Substitutions in a minibinder against a thioredoxin family protein

The target is a thioredoxin family protein from Chitinophagaceae, possibly a single domain of it.

Target sequence: MRKMAAFIFSTLSFLLTTTIVTAQLRSYEISTDAENGSKVLKGLLTRADIQNDTAFKWFNDNMKLGQVNAAAVDAFKKHQQGIQLVVFGGTWCEDTQNLLPVFYRLIDKSNFPDSSITLIGVDRPKTTLYNLHKAFNVTKAPTFIVLKDGKEVGRVEEYGKYGQIDKELGEIVASIQ

Starting minibinder sequence: MTLKEKAKKLVEAYGDGPEAKIVRVLVKFMDAGLDEEIDEELEESYKDALDELLAKAKKKKKQ

Modelled complex:
């Protein structure tokens, strides 16, 4: 009886100590879009900040839709060295909701490293933390910027010139010497 | 303080977090942009971004 009670107490104490979570400062702010009431993430995001939040069910739902351009996949596989992608999007934005999953299908199919992707959330005025929207000259959401060794080699804004952002991003990357 | 000195301080202050990642990207982007003779408004936007990141790092240090 006492040996079982001591074991239970020790196990419970261990469980209580393992649930102590250190508070960490987020690299983004949370707000509500005044026009459509959706949850807004403004600042520096990871894919998980969108994918793992039930407010953004559109991400996983739309990841299941469609195929990715095969030539773009090939270009991204061949041209990963020295490439950084800077992506501005709005979680409130229907175009972002449609296009960000297209982008991440391309990333997944090409096995492009997440460490080389910077994801930035903007509010409806297309502003973000640290004046980054001005620093990268971004006025539209989504915007996908391709950098080679820091130099911008191209960008796709919203639906781009074909309505096929994967194809257009593939062409930009394939043009890199 | 030069852009390179600001970047070094910011990487040290943020370690490997998302702010450190954007600082490294932004410094390379600004260096490439400055080589292409950008206008003063865009150059000032680069400096403002680094200054805001530095200000946040100082607040984080005091906490």
């Amino acid at each position: 009886m006492r040996k079982m009670a001591a074991f239970i107490f020790s196990t419970l104490s261990f469980l209580l100590t393992t649930t102590i979570v250190t508070a960490q400062l987020r690299s983004y702010e949370i707000s509500t879009d005044a026009e459509n009431g959706s949850k807004v993430l403004k600042g520096l995001l990871t894919r998980a900040d969108i994918q793992n939040d039930t407010a953004f069910k559109w991400f996983n739902d739309n990841m299941k839709l469609g195929q990715v351009n095969a030539a773009a996949v090939d270009a991204f596989k061949k041209h990963q060295q020295g490439i950084q992608l800077v992506v501005f999007g709005g979680t409130w934005c229907e175009d972002t909701q449609n296009l960000l999953p297209v982008f991440y299908r391309l990333i997944d199919k090409s096995n492009f490293p997440d460490s080389s992707i910077t994801l930035i959330g903007v509010d409806r005025p297309k502003t973000t933390l640290y004046n980054l929207h001005k620093a990268f000259n971004v006025t539209k959401a989504p915007t996908f910027i391709v950098l080679k060794d820091g130099k911008e080699v191209g960008r796709v804004e919203e639906y781009g010139k074909y309505g096929q952002i994967d194809k257009e991003l593939g062409e930009i990357v394939a043009s890199i010497q | 303080m030069t852009l390179k000195e600001k970047a070094k301080k910011l990487v040290e202050a943020y370690g490997d977090g998302p702010e450190a990642k954007i600082v490294r990207v932004l410094v390379k982007f600004m260096d490439a942009g400055l080589d292409e003779e950008i206008d003063e408004e865009l150059e000032e936007s680069y400096k403002d971004a680094l200054d805001e990141l530095l200000a946040k790092a100082k607040k984080k240090k005091k906490q």

All structures and binding changes here come from computer modelling rather than measurement.

1. Q: With the starting design as parent, do Pro18Gly and Glu52Gln leave the target bound more firmly in the model? A: No, much less firmly, and the variant cannot be placed reliably. In the parent, loop residue Pro18 rests against the target's Ser27 and Leu44. Glu52, in helix 3, lies against target Tyr130 and hydrogen-bonds to the backbone there and at Asn131. Glycine loosens a loop and glutamine removes a charged acceptor, so either substitution could be responsible.

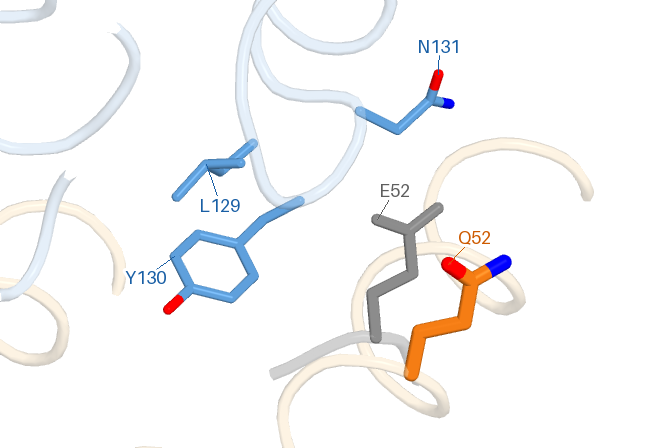
Glu52Gln, overlaid on the earlier pose, near target Leu129, Tyr130 and Asn131, with the old side chain gray, the new one orange and target residues blue. Here and below, any dashes link polar atoms that lie close in one sampled model; only those that persist from model to model count as bonds in the text.

2. Q: What is the predicted binding consequence of Ala32Gly with Lys56Leu? A: Decline, and a large one. Ala32, in helix 2, meets the target's Lys151, whereas glycine makes no lasting contact. Lys56, in helix 3, lies along target Tyr130 and hydrogen-bonds to it. Leucine cannot form that bond and settles against the target's Leu25 and Ser27 instead. The salt bridge from binder Glu36 to target Lys151 also goes, and a new one from binder Lys21 to target Asp114 apparently does not compensate.

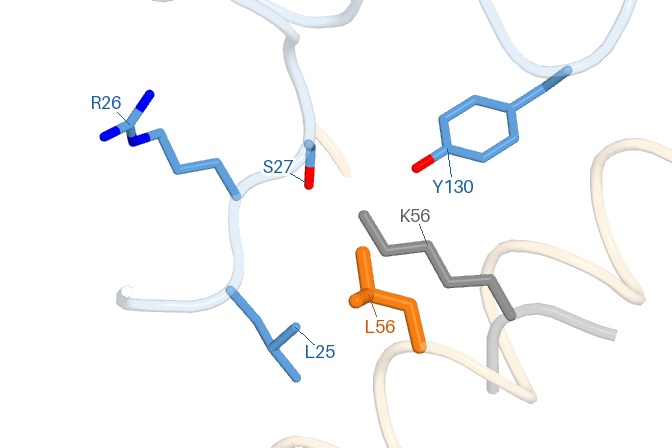
Lys56Leu with target Leu25, Arg26, Ser27 and Tyr130.

3. Q: Is Ser45Ile expected to make this a weaker binder? A: No, a stronger one. In helix 3, Ser45 touches the target's Lys134, while isoleucine sits against neighboring Ala135. A larger, nonpolar side chain plausibly covers this target helix better. Other contacts rearrange too: binder Val25 reaches target Val86 and binder Lys21 forms a salt bridge with target Asp114, although binder Phe29 leaves target Leu147. This variant becomes the parent.

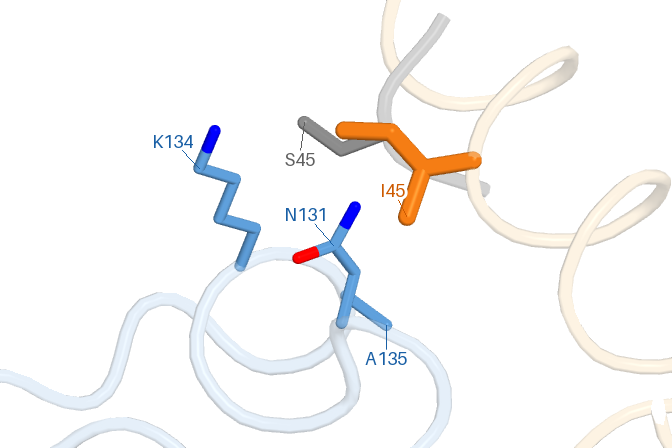
Ser45Ile with target Asn131, Lys134 and Ala135.

4. Q: Is Arg24Leu with Ala49Phe predicted to harm or help the complex? A: To harm it, greatly. Arg24, in helix 2, only grazes the target's Gln84, and leucine keeps no regular contact. In helix 3, Phe49 presses against target Tyr130, which alanine merely brushes. However, the binder shifts, losing contacts with the target's Leu44 and Val86 and the bond from its Lys21 to the backbone of target Ile117. The ring may be too bulky, though the two substitutions cannot be separated here.

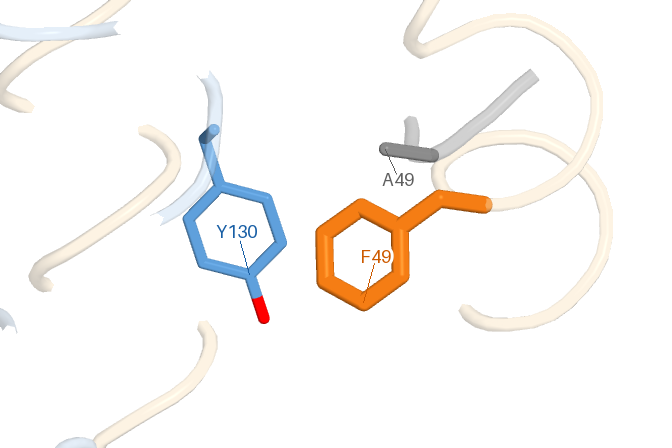
Ala49Phe beside target Tyr130, with the old binder overlaid on the new pose.

5. Q: Does the Lys21Gln, Leu42Phe variant enhance modelled binding? A: No, it reduces it. Lys21, in helix 2, hydrogen-bonds to the backbone of the target's Asp114 and Ile117, forms a salt bridge with Asp114 and leans on Ser115. Shorter, uncharged glutamine only skims this patch. In helix 3, Leu42 rests on target Ala135, while phenylalanine just brushes Lys134. Both positions lose contact, so the cost may be shared. The parent stays.

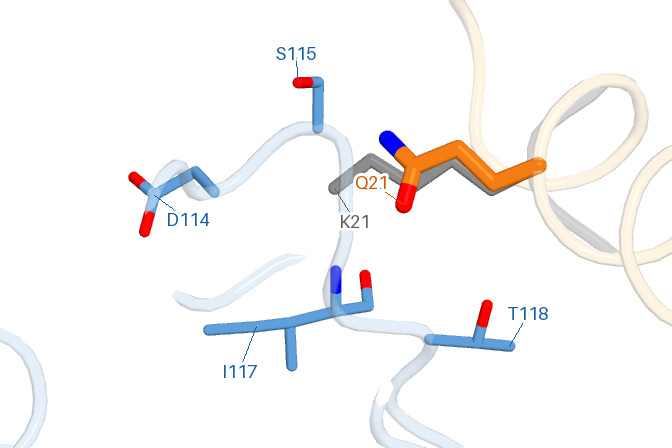
Lys21Gln with target Asp114, Ser115, Ile117 and Thr118.

6. Q: Does Ala49Gly leave the target more firmly held in the prediction? A: No, far less firmly, and no dependable binding position emerges. The parent's Ala49 makes only glancing contact with target Tyr130, which hardly explains so large a loss. Glycine favors helices much less than alanine does, so it may unsettle helix 3, or leave a gap where the methyl group fits.

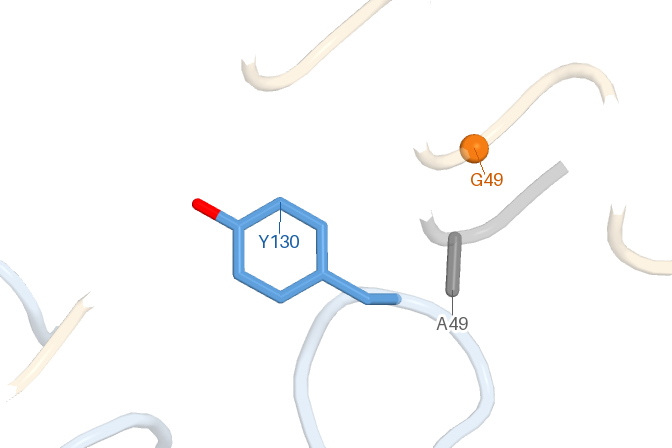
Ala49Gly, overlaid on the earlier pose, beside target Tyr130.

7. Q: What verdict describes the computed effect of Ala49Ser with Lys56Tyr on binding? A: Decline. Ser49 gains a hydrogen bond to the backbone of target Tyr130. Tyr56 lies against that residue's side, but gives up the bond that the parent's Lys56 makes to the backbone of target Arg26. Elsewhere, binder Phe29 regains target Leu147, while contacts with the target's Thr46, Val86 and Ala135 disappear. The losses seem to outweigh the gains, and the parent is kept.

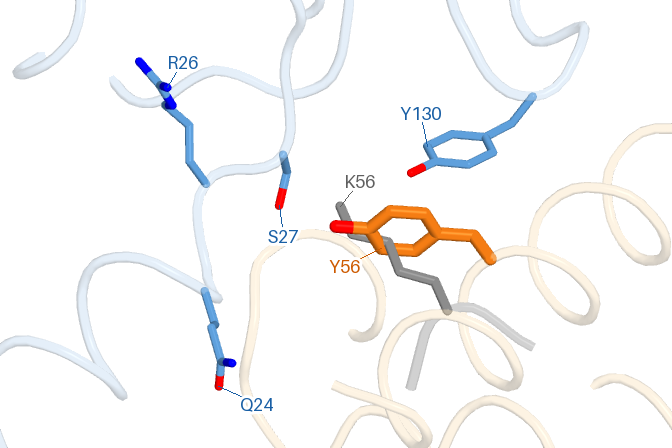
Lys56Tyr with target Gln24, Arg26, Ser27 and Tyr130.

8. Q: Does Lys28Glu weaken predicted binding? A: No, it is essentially unchanged. Lys28, in helix 2, lightly touches the target's Gln84 and Gly150, and glutamate does the same while also grazing Asp149. Neither forms a hydrogen bond or salt bridge with the target, which probably explains why reversing the charge matters so little. The substitution is not carried forward.

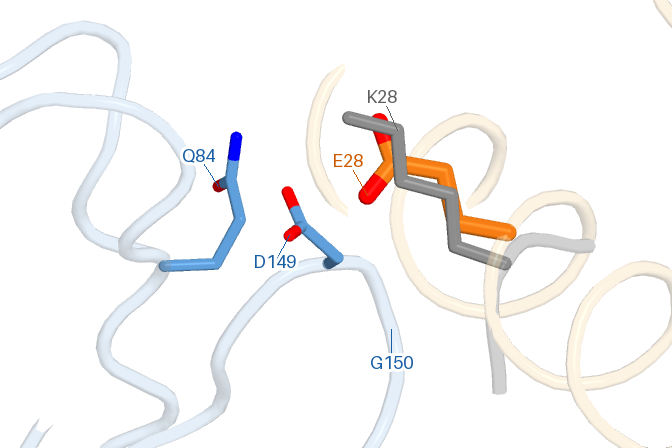
Lys28Glu with target Gln84, Asp149 and Gly150.

9. Q: Are Glu19Asp and Leu26Phe, both in helix 2, harmful or helpful to the modelled complex? A: Helpful. Asp19 preserves glutamate's hydrogen bond to target Ser27 and its contact with Leu44. Phe26 keeps leucine's contacts with the target's Leu132 and Phe136 and extends to Ala135, suggesting that the ring fills this nonpolar patch better. Binder Phe29 returns to target Leu147, and binder Glu52 and Lys56 gain contacts with target Tyr130. Meanwhile, binder Pro18 loses contacts and Lys21 its salt bridge. The credit belongs to the pair, and this variant becomes the parent.

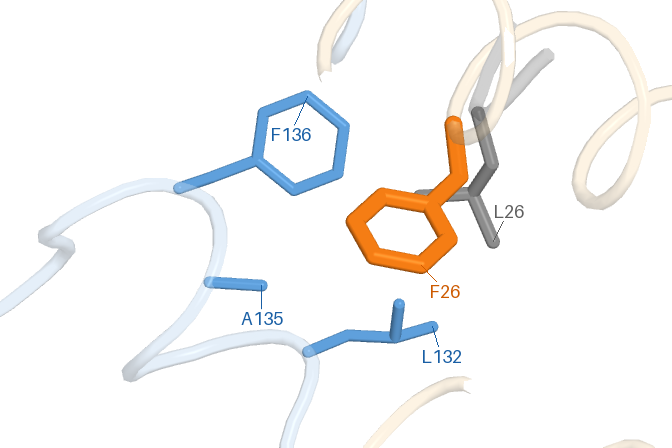
Leu26Phe with target Leu132, Ala135 and Phe136.

10. Q: Is Ala32Lys expected to enhance binding? A: No, it should reduce it sharply. The small Ala32 tucks against the target's Lys151, whereas the long lysine lies against Gly150. Binder Lys21 also loses its bond to the backbone of target Asp114. Extra bulk, or a positive charge close to the target's own lysine, may disturb the fit.

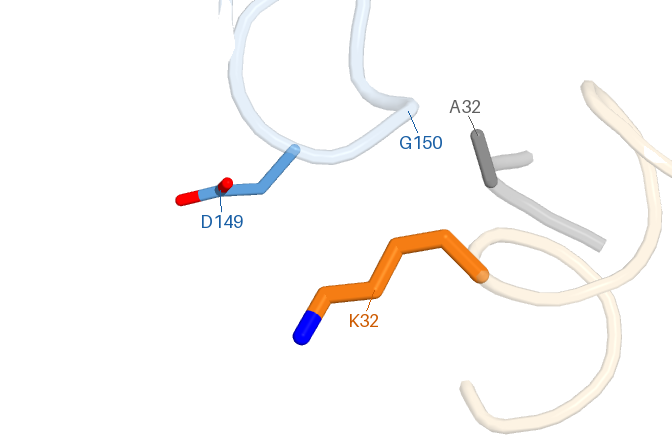
Ala32Lys near target Asp149 and Gly150, with the old binder overlaid on the new pose.

11. Q: With Lys60Leu, does the model have the target bound more firmly than with the parent? A: No, about as firmly. Position 60 lies near the end of helix 3, and neither side chain stays in touch with the target. A nonpolar group presumably adds little with no surface to cover. The parent keeps its lysine.

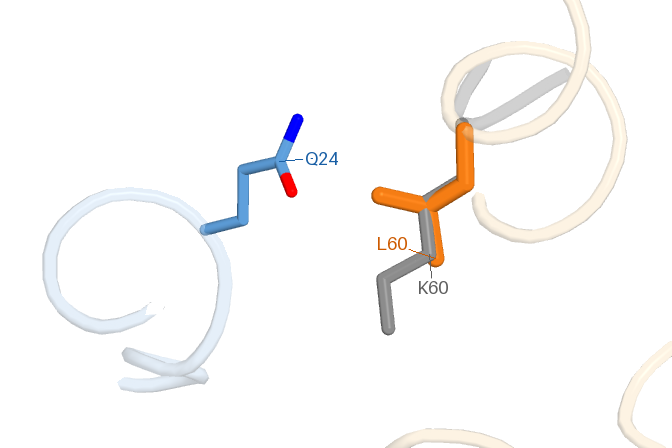
Lys60Leu with target Gln24.

12. Q: What does Ile22Glu do to predicted binding? A: Decline. The drop is large, and the model finds no trustworthy arrangement of the two proteins. Ile22, in helix 2, nestles against Leu44 and Thr118 on the target's strands. Glutamate would bring a charge onto this largely nonpolar surface, where shedding its water is likely to be costly.

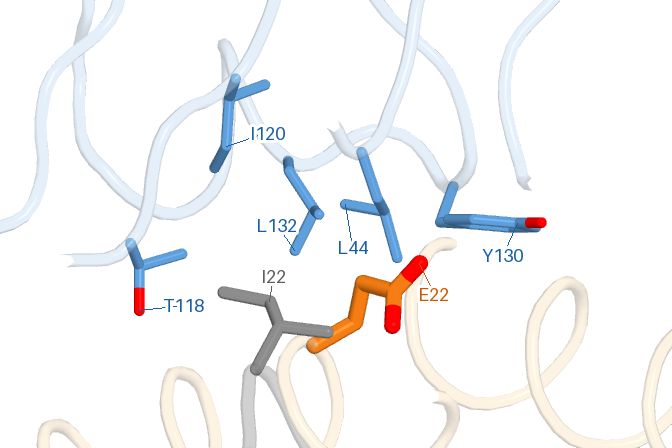
Ile22Glu, overlaid on the earlier pose, with target Leu44, Thr118, Ile120, Tyr130 and Leu132.

13. Q: Do Asp48Ala and Ala49Ser make a weaker binder in the model? A: Yes, much weaker. At position 48, in helix 3, aspartate and alanine alike just graze target Asn131. Ser49 trades alanine's light contacts with the target's Tyr130, Asn131 and Ala135 for a hydrogen bond to the Tyr130 backbone. Binder Val25 leaves target Gln84, and binder Pro18 reaches target Gln24 and Leu25. These changes do not explain the size of the loss. Both Ser49 variants fare worse despite the added bond, though each carries another substitution.

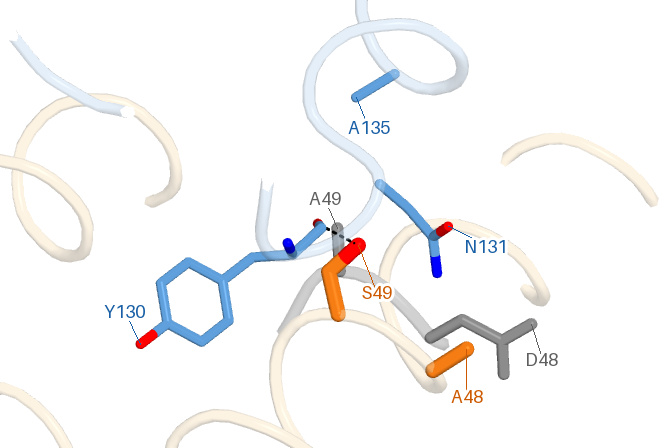
Asp48Ala and Ala49Ser with target Tyr130, Asn131 and Ala135.

14. Q: Is Ala49Tyr computed to be harmful or helpful to the complex? A: Very harmful, with the binder's placement left uncertain. Ala49 sits just within reach of the target's Tyr130, Asn131 and Ala135, and a tyrosine ring probably cannot fit there. Taken with the glycine, serine and phenylalanine variants, this suggests a tight spot suited to a small, helix-favoring residue.

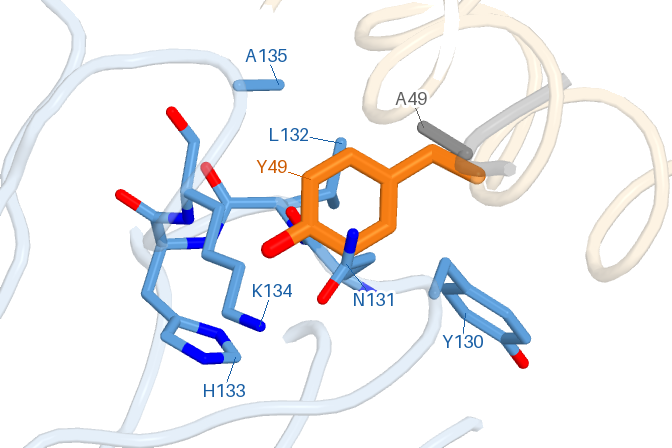
Ala49Tyr, overlaid on the earlier pose, beside the target stretch from Tyr130 to Ala135.

15. Q: Does Ile45Ser enhance predicted binding? A: No, it greatly reduces it, leaving no well-defined complex. The parent's Ile45 covers the target's Lys134 and Ala135, which small, polar serine is unlikely to match. This agrees with variant 3 in favoring isoleucine. The starting design does adopt a defined position with Ser45, however, and the contacts do not show why the effect is so severe here.

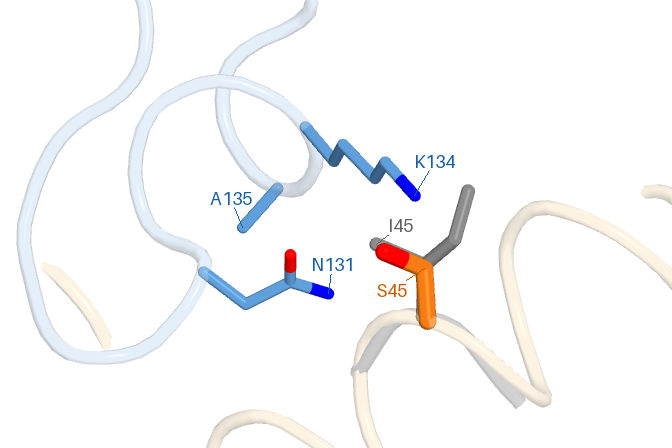
Ile45Ser, overlaid on the earlier pose, with target Asn131, Lys134 and Ala135.

16. Q: Are Met30Gln and Lys56Gln expected to leave the target more tightly bound? A: No, far more loosely, and the model cannot settle on how the binder sits. Met30, in helix 2, has no persistent target contact, though it may support the binder's own fold. Lys56 runs along target Tyr130 and hydrogen-bonds to it, a role that shorter glutamine may fill poorly. Either substitution could account for the loss.

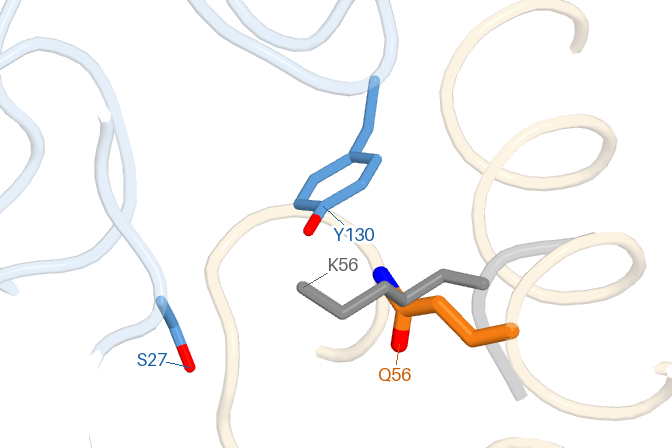
Lys56Gln, overlaid on the earlier pose, with target Ser27 and Tyr130.

17. Q: Which verdict sums up the modelled binding consequence of Tyr46Phe? A: Decline, a steep one, with no reliable placement on the target. Tyr46, in helix 3, rests against the target's Ala135. Phenylalanine removes only the hydroxyl, which makes no evident hydrogen bond to the target, so the contacts leave this result unexplained.

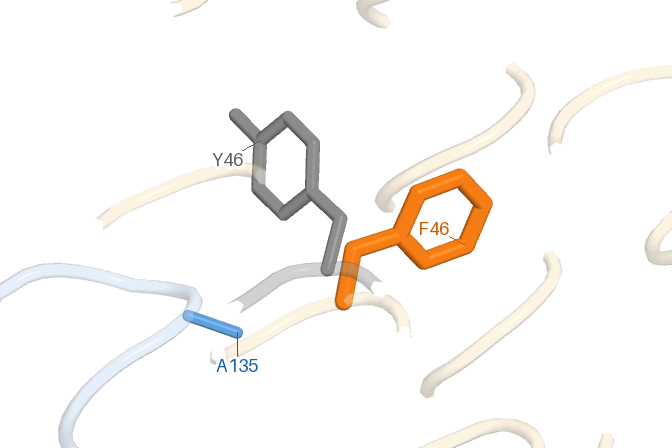
Tyr46Phe, overlaid on the earlier pose, beside target Ala135.

18. Q: Is the Ile22Lys, Gly33Lys variant predicted to be a weaker binder? A: Yes, far weaker, and its position on the target is unresolved. Gly33, in helix 2, has no regular target contact, whereas Ile22 lies on the target's Leu44 and Thr118. As with glutamate, a charge at position 22 probably suits that surface badly, although Gly33Lys may contribute.

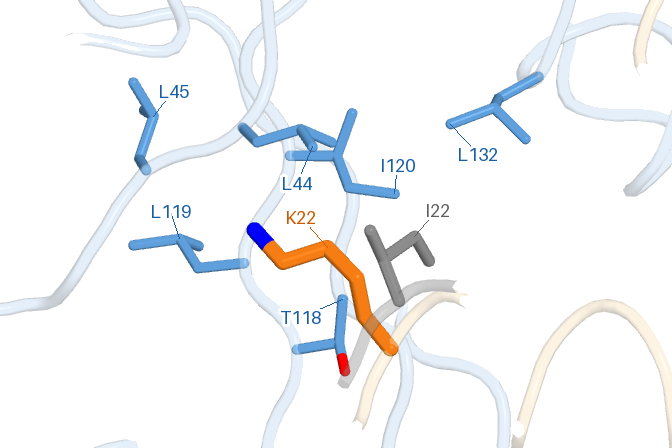
Ile22Lys, overlaid on the earlier pose, with target Leu44, Thr118, Ile120 and Leu132.

The best design overall is variant 9, which carries Glu19Asp, Leu26Phe and Ser45Ile. Its interface is modelled with confidence, and it is predicted to bind far better than the starting design.

Final minibinder sequence: MTLKEKAKKLVEAYGDGPDAKIVRVFVKFMDAGLDEEIDEELEEIYKDALDELLAKAKKKKKQ

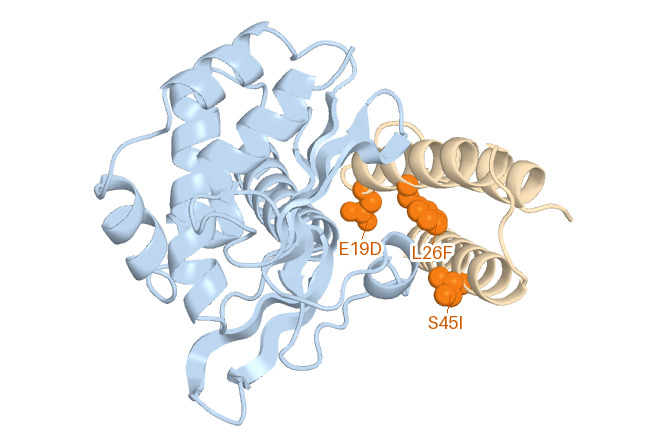
The whole final complex, with the target pale blue, the binder pale orange and side chains that differ from the start shown as orange spheres.

The predictions favor a binder that covers the target's nonpolar surface with two helices. In helix 2, Ile22 covers target Leu44 and Thr118, while Phe26 and Phe29 span target Leu132, Ala135, Phe136 and Leu147. In helix 3, a sizeable nonpolar side chain at 45, here isoleucine, lies over target Lys134 and Ala135, with tyrosine preferred to phenylalanine at 46.

Polar contacts flank this core. Binder Asp19 bonds to target Ser27, binder Lys21 to the backbone of target Asp114 and Ile117, and binder Glu52 and Lys56 to target Tyr130, which binder Leu53 also touches. These polar residues look worth keeping, although they were only changed alongside other positions.

The predictions also favor alanine at binder positions 32 and 49, and show little preference between the residues tried at 28 and 60. They argue against a charge at 22, lysine at 32, serine at 45, and glycine or a bulky ring at 49, even where a replacement seems to offer a new contact.